# Fitting a minibinder to a cyanobacterial DUF952 protein

The binder covers a patch of the target where a largely hydrophobic helix lies beside histidines and loops bearing aromatic and acidic side chains. The target is a DUF952 domain-containing protein from Cyanophyceae, and the binder is a helical miniprotein of 66 residues. However plausible they look, the structures and binding effects described here are computed, not measured.

Target sequence: MQIVFHIVARKETENRKSRAYYEPSSLLTEGFIHCSYLHQVCRVANLFYQGQTDLLLMEIDKTKIGCQVIDEDLYDSGETFPHVYGKIPWYAVIAVHEFPTNEDGTFNLPSSVVAK

Starting binder sequence: MSARERRRERIKEAVEEIKRRAREIRESGSSDSEAKRELFDFLEDMAPPGDLIDAYALAEKKLDER

Here is the predicted structure of the unmutated complex.
């Protein structure tokens, strides 16, 4: 099973029960949803989300997304990330994990992810 | 030109602006922490196309280069 992850604020998941798809504003403005492979999650969190609270980590079955997923390095950073070019059906989301910071504001993978 | 191609051209322009700004900051003599804050503030003001995470990854790389 191929897995990608997506870091999201809890408020962005509030429509889950009323909609078949996760469709964040970035899909409308940028044309894709930014995701991470497991080994990239904490670095992205510490780079962009450090100190932020009330975050969730969506665990997604890549094979169930349905739309094109492209590993890209758009900004020539030296690293590719999986970009999802369409909305993600909620049935592709295997789990939604709490993603709290450590005391110093950094992140580690949730134990619920590592135990799998 | 497709929407994806247009976005890539806009991103290409943003990449060059980020590189230029990073060079200016490095040449100004800012400390590492000041330089990171200055470049990230620039990114938020510029509102680069694509996800900000991708732009931040580039900015981090450019600040770490010797």
């Amino acid at each position: 099973m191929q897995i990608v992850f997506h870091i999201v604020a809890r408020k962005e998941t509030e429509n889950r029960k009323s909609r078949a798809y996760y469709e964040p504003s970035s899909l409308l403005t940028e044309g894709f949803i930014h995701c991470s492979y497991l080994h990239q999650v904490c670095r992205v969190a510490n780079l962009f989300y450090q100190g932020q609270t009330d975050l969730l980590l969506m665990e997604i079955d890549k094979t169930k997304i349905g739309c094109q997923v492209i590993d890209e390095d758009l900004y020539d950073s030296g690293e590719t990330f999986p970009h999802v070019y369409g909305k993600i059906p909620w049935y592709a989301v295997i789990a939604v994990h709490e993603f709290p910071t450590n005391e110093d504001g950094t992140f580690n993978l949730p134990s619920s992810v590592v135990a799998k | 030109m497709s929407a994806r191609e247009r976005r890539r051209e806009r991103i290409k322009e943003a990449v060059e602006e980020i590189k230029r700004r990073a060079r200016e900051i490095r040449e100004s003599g800012s400390s590492d922490s000041e330089a990171k804050r200055e470049l990230f503030d620039f990114l938020e003001d510029m509102a680069p196309p694509g996800d900000l995470i991708d732009a931040y990854a580039l900015a981090e790389k450019k600040l770490d280069e010797r």

The binder's third helix runs past the target's H34, V44, L47 and F48, and its first and third helices flank the target's Y75. Every mutation is in the binder. Each mutant is built on the running best and compared with it, and its mutations carry forward only if it takes that place.

## I to V at position 11, I to K at 53, L to I at 58

How does predicted affinity respond to these mutations?

It falls. In the starting design, binder I53 nestles among the target's H34, V44, F48 and Y49, while binder I11 and L58 both touch target Y75. Burying a charged lysine in that mostly nonpolar pocket is a likely cost, but the mutant cannot be placed reliably, and the other mutations may contribute.

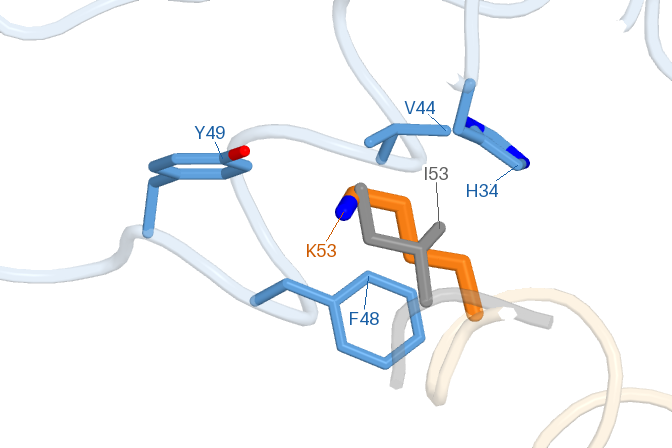
I to K at position 53 beside target H34, V44, F48 and Y49, with the old side chain gray, the new one orange and target residues blue. Here and below, any dashes link polar atoms that lie close in one sampled model; only those that persist from model to model count as bonds in the text.

## A to V at position 47, A to F at 57

Would this pair be worth keeping?

Yes, predicted binding improves greatly, and this mutant becomes the running best. In the third helix, A57 only grazes the target, whereas F57 rests against target R43, V44, L47 and F81. The binder's loop residue V47 also reaches target Y75, which gains a hydrogen bond from binder D51 and loses one from the backbone of binder P49. Both larger side chains plausibly fill empty space, so neither takes sole credit.

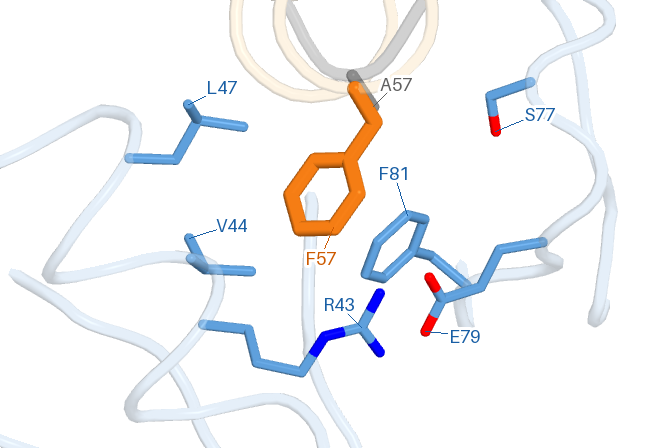
A to F at position 57, with target R43, V44, L47 and F81.

## V to I at position 15, I to M at 18

How would these first-helix mutations change the interaction?

They are predicted to weaken it. Binder I15 keeps target Y75 and reaches D76, but M18 loses the contact I18 makes with that tyrosine. The salt bridge from binder K19 to target D76 also disappears, and these losses may outweigh the gain.

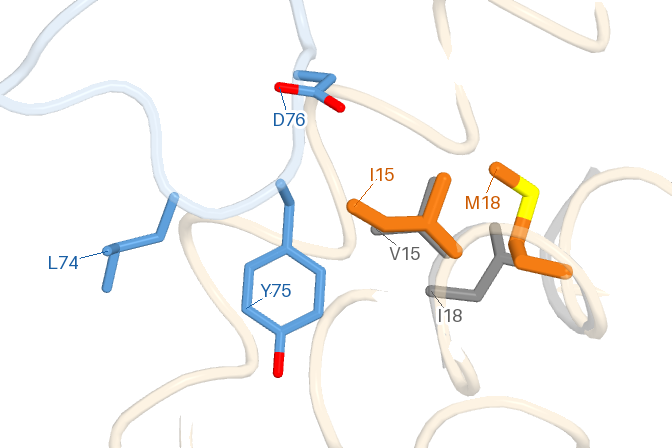
V to I at position 15 and I to M at 18, with target L74, Y75 and D76.

## I to M at position 11, F to I at 57

Is binding tighter, looser or the same?

Much looser, by prediction. Binder M11 still meets target Y75, but I57 retains only target L47 and F81, giving up R43 and V44. Isoleucine probably cannot span the pocket as the aromatic ring does, though the methionine may share the blame.

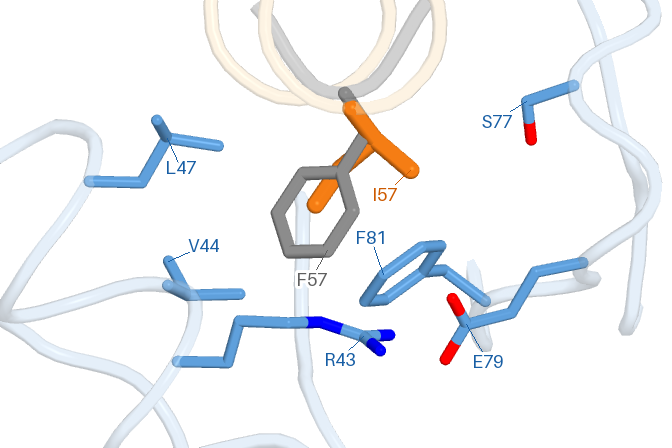
F to I at position 57, with target R43, V44, L47 and F81.

## A to E at position 14, V to I at 15, E to R at 44

What happens to predicted affinity?

It drops. Binder E14 gains a hydrogen bond to target Y75, I15 stays against that ring, and binder R44 finds no stable partner. Meanwhile, binder D51 loses its hydrogen bond to Y75, and binder K19 its salt bridge to target D76, possibly a poor exchange.

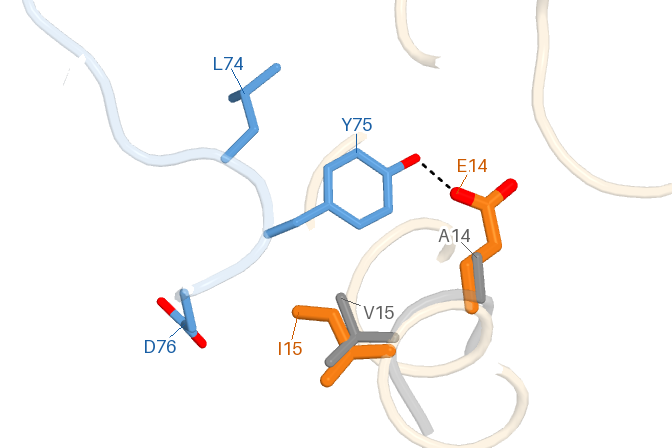
V to I at position 15 and A to E at 14, with target L74, Y75 and D76.

## I to Y at position 11, V to S at 15, L to W at 58, E to D at 60

Is this set worth adopting?

No, predicted binding declines sharply. In the running best, binder I11, V15 and L58 surround target Y75, and E60 lies against target L47. Bulky rings may crowd the tyrosine while serine withdraws nonpolar surface, but there is no dependable model of the complex to confirm it.

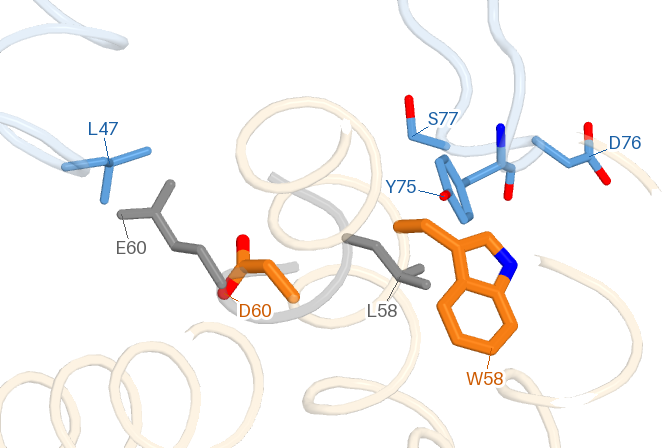
L to W at position 58 and E to D at 60, with target L47, Y75, D76 and S77.

## A to E at position 14, D to P at 32, D to L at 51

What would these mutations do to the interaction?

They are predicted to strengthen it, giving a new running best. Binder L51 gives up aspartate's hydrogen bond to target Y75 but lies against target E30, F32 and Y75. Binder E14 now hydrogen-bonds to the tyrosine, and P32 makes no lasting contact. Elsewhere, binder R7 and R10 engage target E30, though the K19 salt bridge is lost. Since E14 also appears in an earlier, weaker mutant, its value may depend on having leucine at 51 instead of another acid.

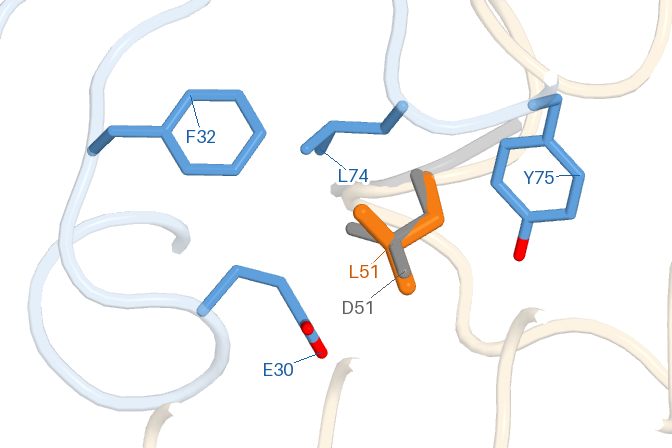
D to L at position 51, with target E30, F32, L74 and Y75.

## F to S at position 40, L to H at 51, A to K at 55, Y to V at 56

Does this mutant bind more tightly, more loosely or as before?

More loosely, in the model. Binder H51 adds hydrogen bonds to target E30 and Y75, and K55 and V56 keep their predecessors' partners. However, binder S40 loses phenylalanine's contact with target L47, and R10 its salt bridge to target E30. The new polar bonds seem not to repay these losses.

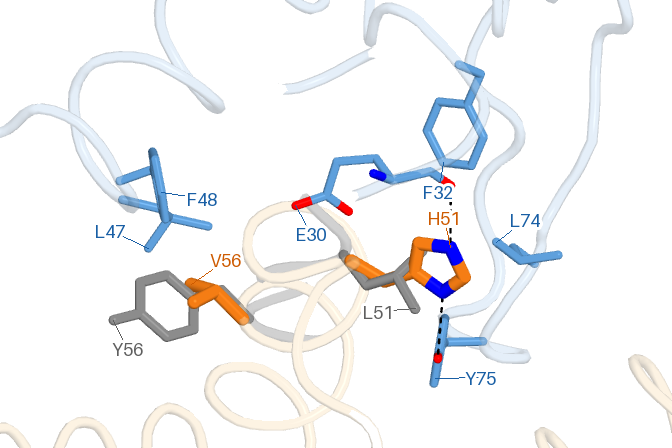
L to H at position 51 and Y to V at 56, with target E30, F32, L47, F48 and Y75.

## E to L at position 14, Y to R at 56, E to Q at 60

Which way does predicted affinity move?

It falls steeply, and the mutant's placement is uncertain. Leucine cannot make binder E14's hydrogen bond to target Y75, and arginine probably covers the nonpolar target L47 and F48 less well than tyrosine. The effect of binder Q60, replacing a glutamate beside target L47, cannot be separated.

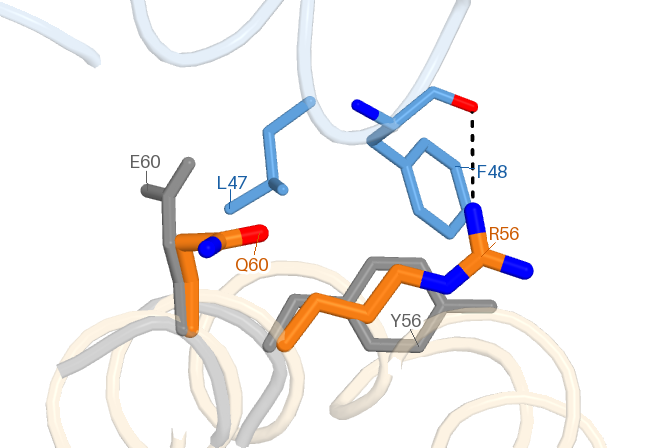
Y to R at position 56 and E to Q at 60, with target L47 and F48.

## I to M at position 18, E to R at 44, Y to F at 56

Would these be worth keeping for binding?

Not especially; predicted binding barely changes, so the running best stays. Binder F56 covers target L47 and F48 as tyrosine does, suggesting that the hydroxyl is dispensable. Binder M18 lets go of target Y75, and R44 only brushes target F48.

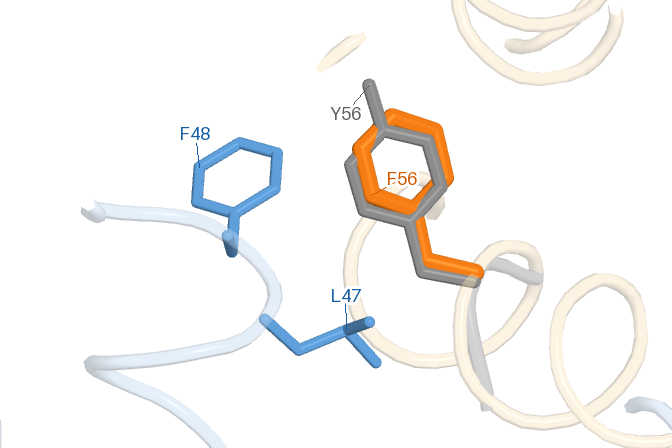
Y to F at position 56, with target L47 and F48.

## R to L at position 4, E to Y at 14, D to M at 54, A to F at 55

How would this combination alter the interaction?

It is expected to weaken it greatly. In the running best, binder R4 has no regular partner, but D54 hydrogen-bonds to target H34 and H83, a role methionine is unlikely to fill. Rings at binder positions 14 and 55 could also crowd target Y75. With no trustworthy bound structure, both explanations remain tentative.

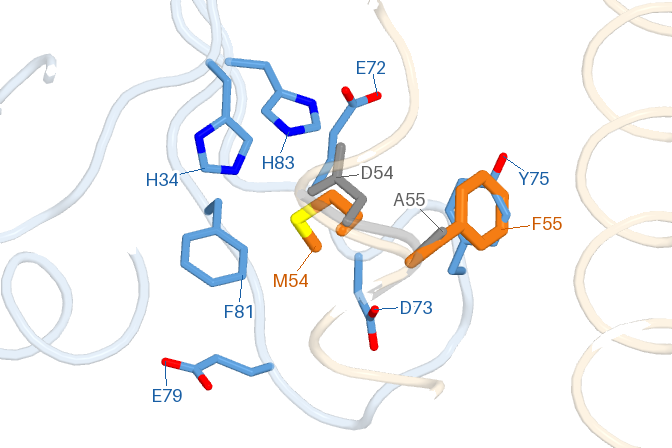
D to M at position 54 and A to F at 55, overlaid on the earlier design's pose, with target H34, Y75, F81 and H83.

## L to D at position 51, Y to R at 56, F to I at 57, E to Q at 60

What is the verdict: tighter, looser or the same?

Looser, as computed. Binder D51 loses leucine's contacts with target E30 and F32, and I57 no longer reaches target V44. Binder R56 hydrogen-bonds to the backbone of target L47, which Q60 still touches. Thinner nonpolar coverage along the third helix is a plausible cause.

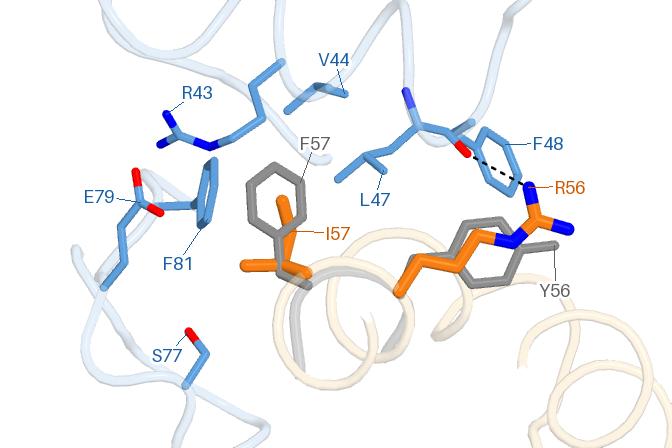
F to I at position 57 and Y to R at 56, with target R43, V44, L47, F48 and F81.

## E to N at position 14, L to I at 52

How does predicted affinity change with this pair?

It falls a long way. Binder N14 still hydrogen-bonds to target Y75, and I52 still meets target F48. Binder R7 loses target Y85 and R10 loses target E30, while K19 regains its salt bridge. These shifts do not clearly explain so large a drop.

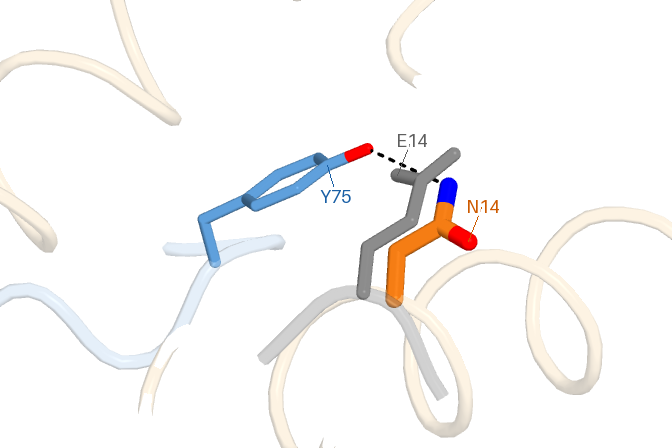
E to N at position 14, with target Y75.

## I to V at position 11, P to E at 48, I to L at 53

Should these mutations be kept?

No, modelled binding declines severely. Binder V11 loses target L74, and L53 loses target Y49 while keeping the rest of its pocket. In the binder's loop, E48 brings a negative charge close to target E30. Repulsion and a poorer fit could both contribute.

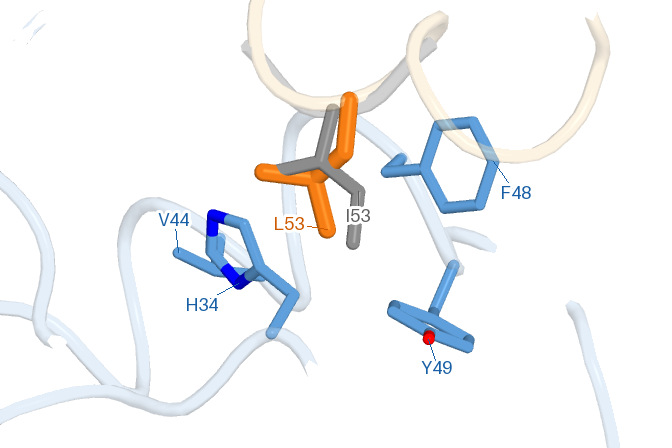
I to L at position 53, with target H34, V44, F48 and Y49.

## R to D at position 7, E to Y at 14, V to L at 47, F to W at 57

How would the interaction respond?

It is predicted to weaken greatly, with no reliable arrangement emerging. Aspartate replaces binder R7, which hydrogen-bonds to target Y85 and the E30 backbone, and may be repelled there. Binder W57 may overfill phenylalanine's pocket, while Y14 and the leucine at 47 add bulk near target Y75.

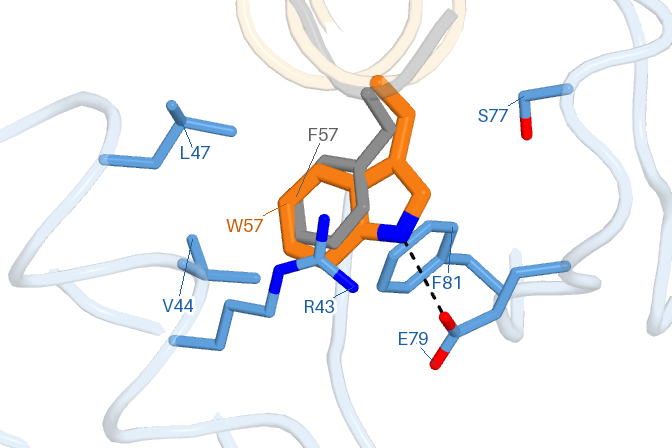
F to W at position 57, with target R43, V44, L47 and F81.

## P to N at position 48, A to I at 55

Does binding tighten, loosen or hold?

Predicted binding loosens markedly, and the new contacts cannot be assigned. Binder P48 only skims target E30, so its value may lie in stiffening the loop. Binder A55 sits against target Y75, where a branched side chain may not fit.

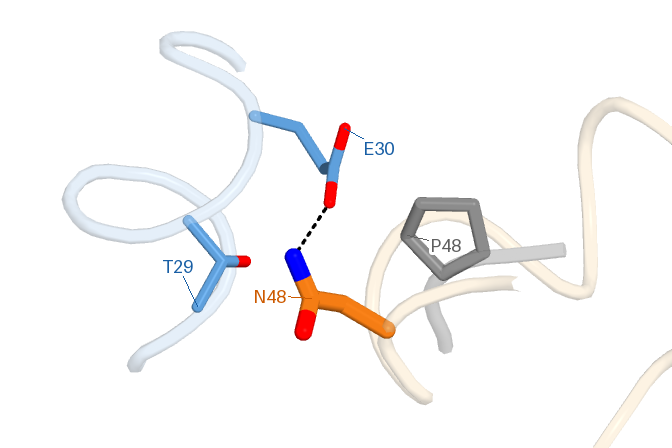
P to N at position 48, with target T29 and E30.

## V to I at position 15, E to R at 44, D to G at 45, Y to F at 56

What do these mutations do to predicted affinity?

It rises, and this mutant becomes the running best. Binder I15 keeps target Y75, and F56 keeps target L47 and F48. In the second helix, R44 just grazes target F48, and G45 has no steady partner. The contacts do not explain the gain. Removing negative charge might suit the target's acidic loops, but R44 also appears in mutants that do not improve, and G45 is never tested alone.

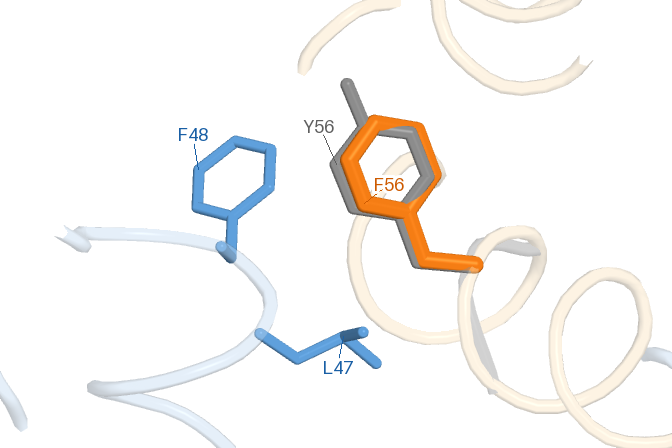
Y to F at position 56, with target L47 and F48.

## What does this target want from a binder?

That last mutant is the best overall, with a confidently modelled interface and far better predicted binding than the start. It carries E14, I15, P32, R44, G45, V47, L51, F56 and F57.

Final binder sequence: MSARERRRERIKEEIEEIKRRAREIRESGSSPSEAKRELFDFLRGMVPPGLLIDAFFLAEKKLDER

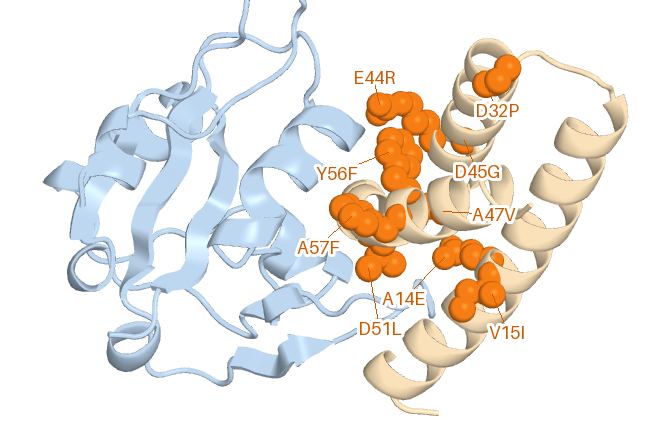
The final complex, with the target pale blue, the binder pale orange and side chains that differ from the start as orange spheres.

The predictions favor a largely nonpolar face on the binder's third helix: leucine at 51 against target E30 and F32, isoleucine at 53 reaching target Y49, an aromatic ring at 56 over target L47 and F48, and phenylalanine at 57 between the target's helix and F81. Within that face, binder D54 supplies hydrogen bonds to target H34 and H83.

They also favor enclosing target Y75 with aliphatic side chains at binder positions 11, 15, 18 and 58, a small alanine at 55 and a hydrogen-bonding glutamate at 14. Binder arginines at 7 and 10 suit the area around target E30.

Predicted binding suffers in mutants that put a charge at binder position 53, replace phenylalanine at 57, enlarge 55, remove D54 or P48, or add acids near target E30. Because the mutations always come in groups, each of these preferences is an inference.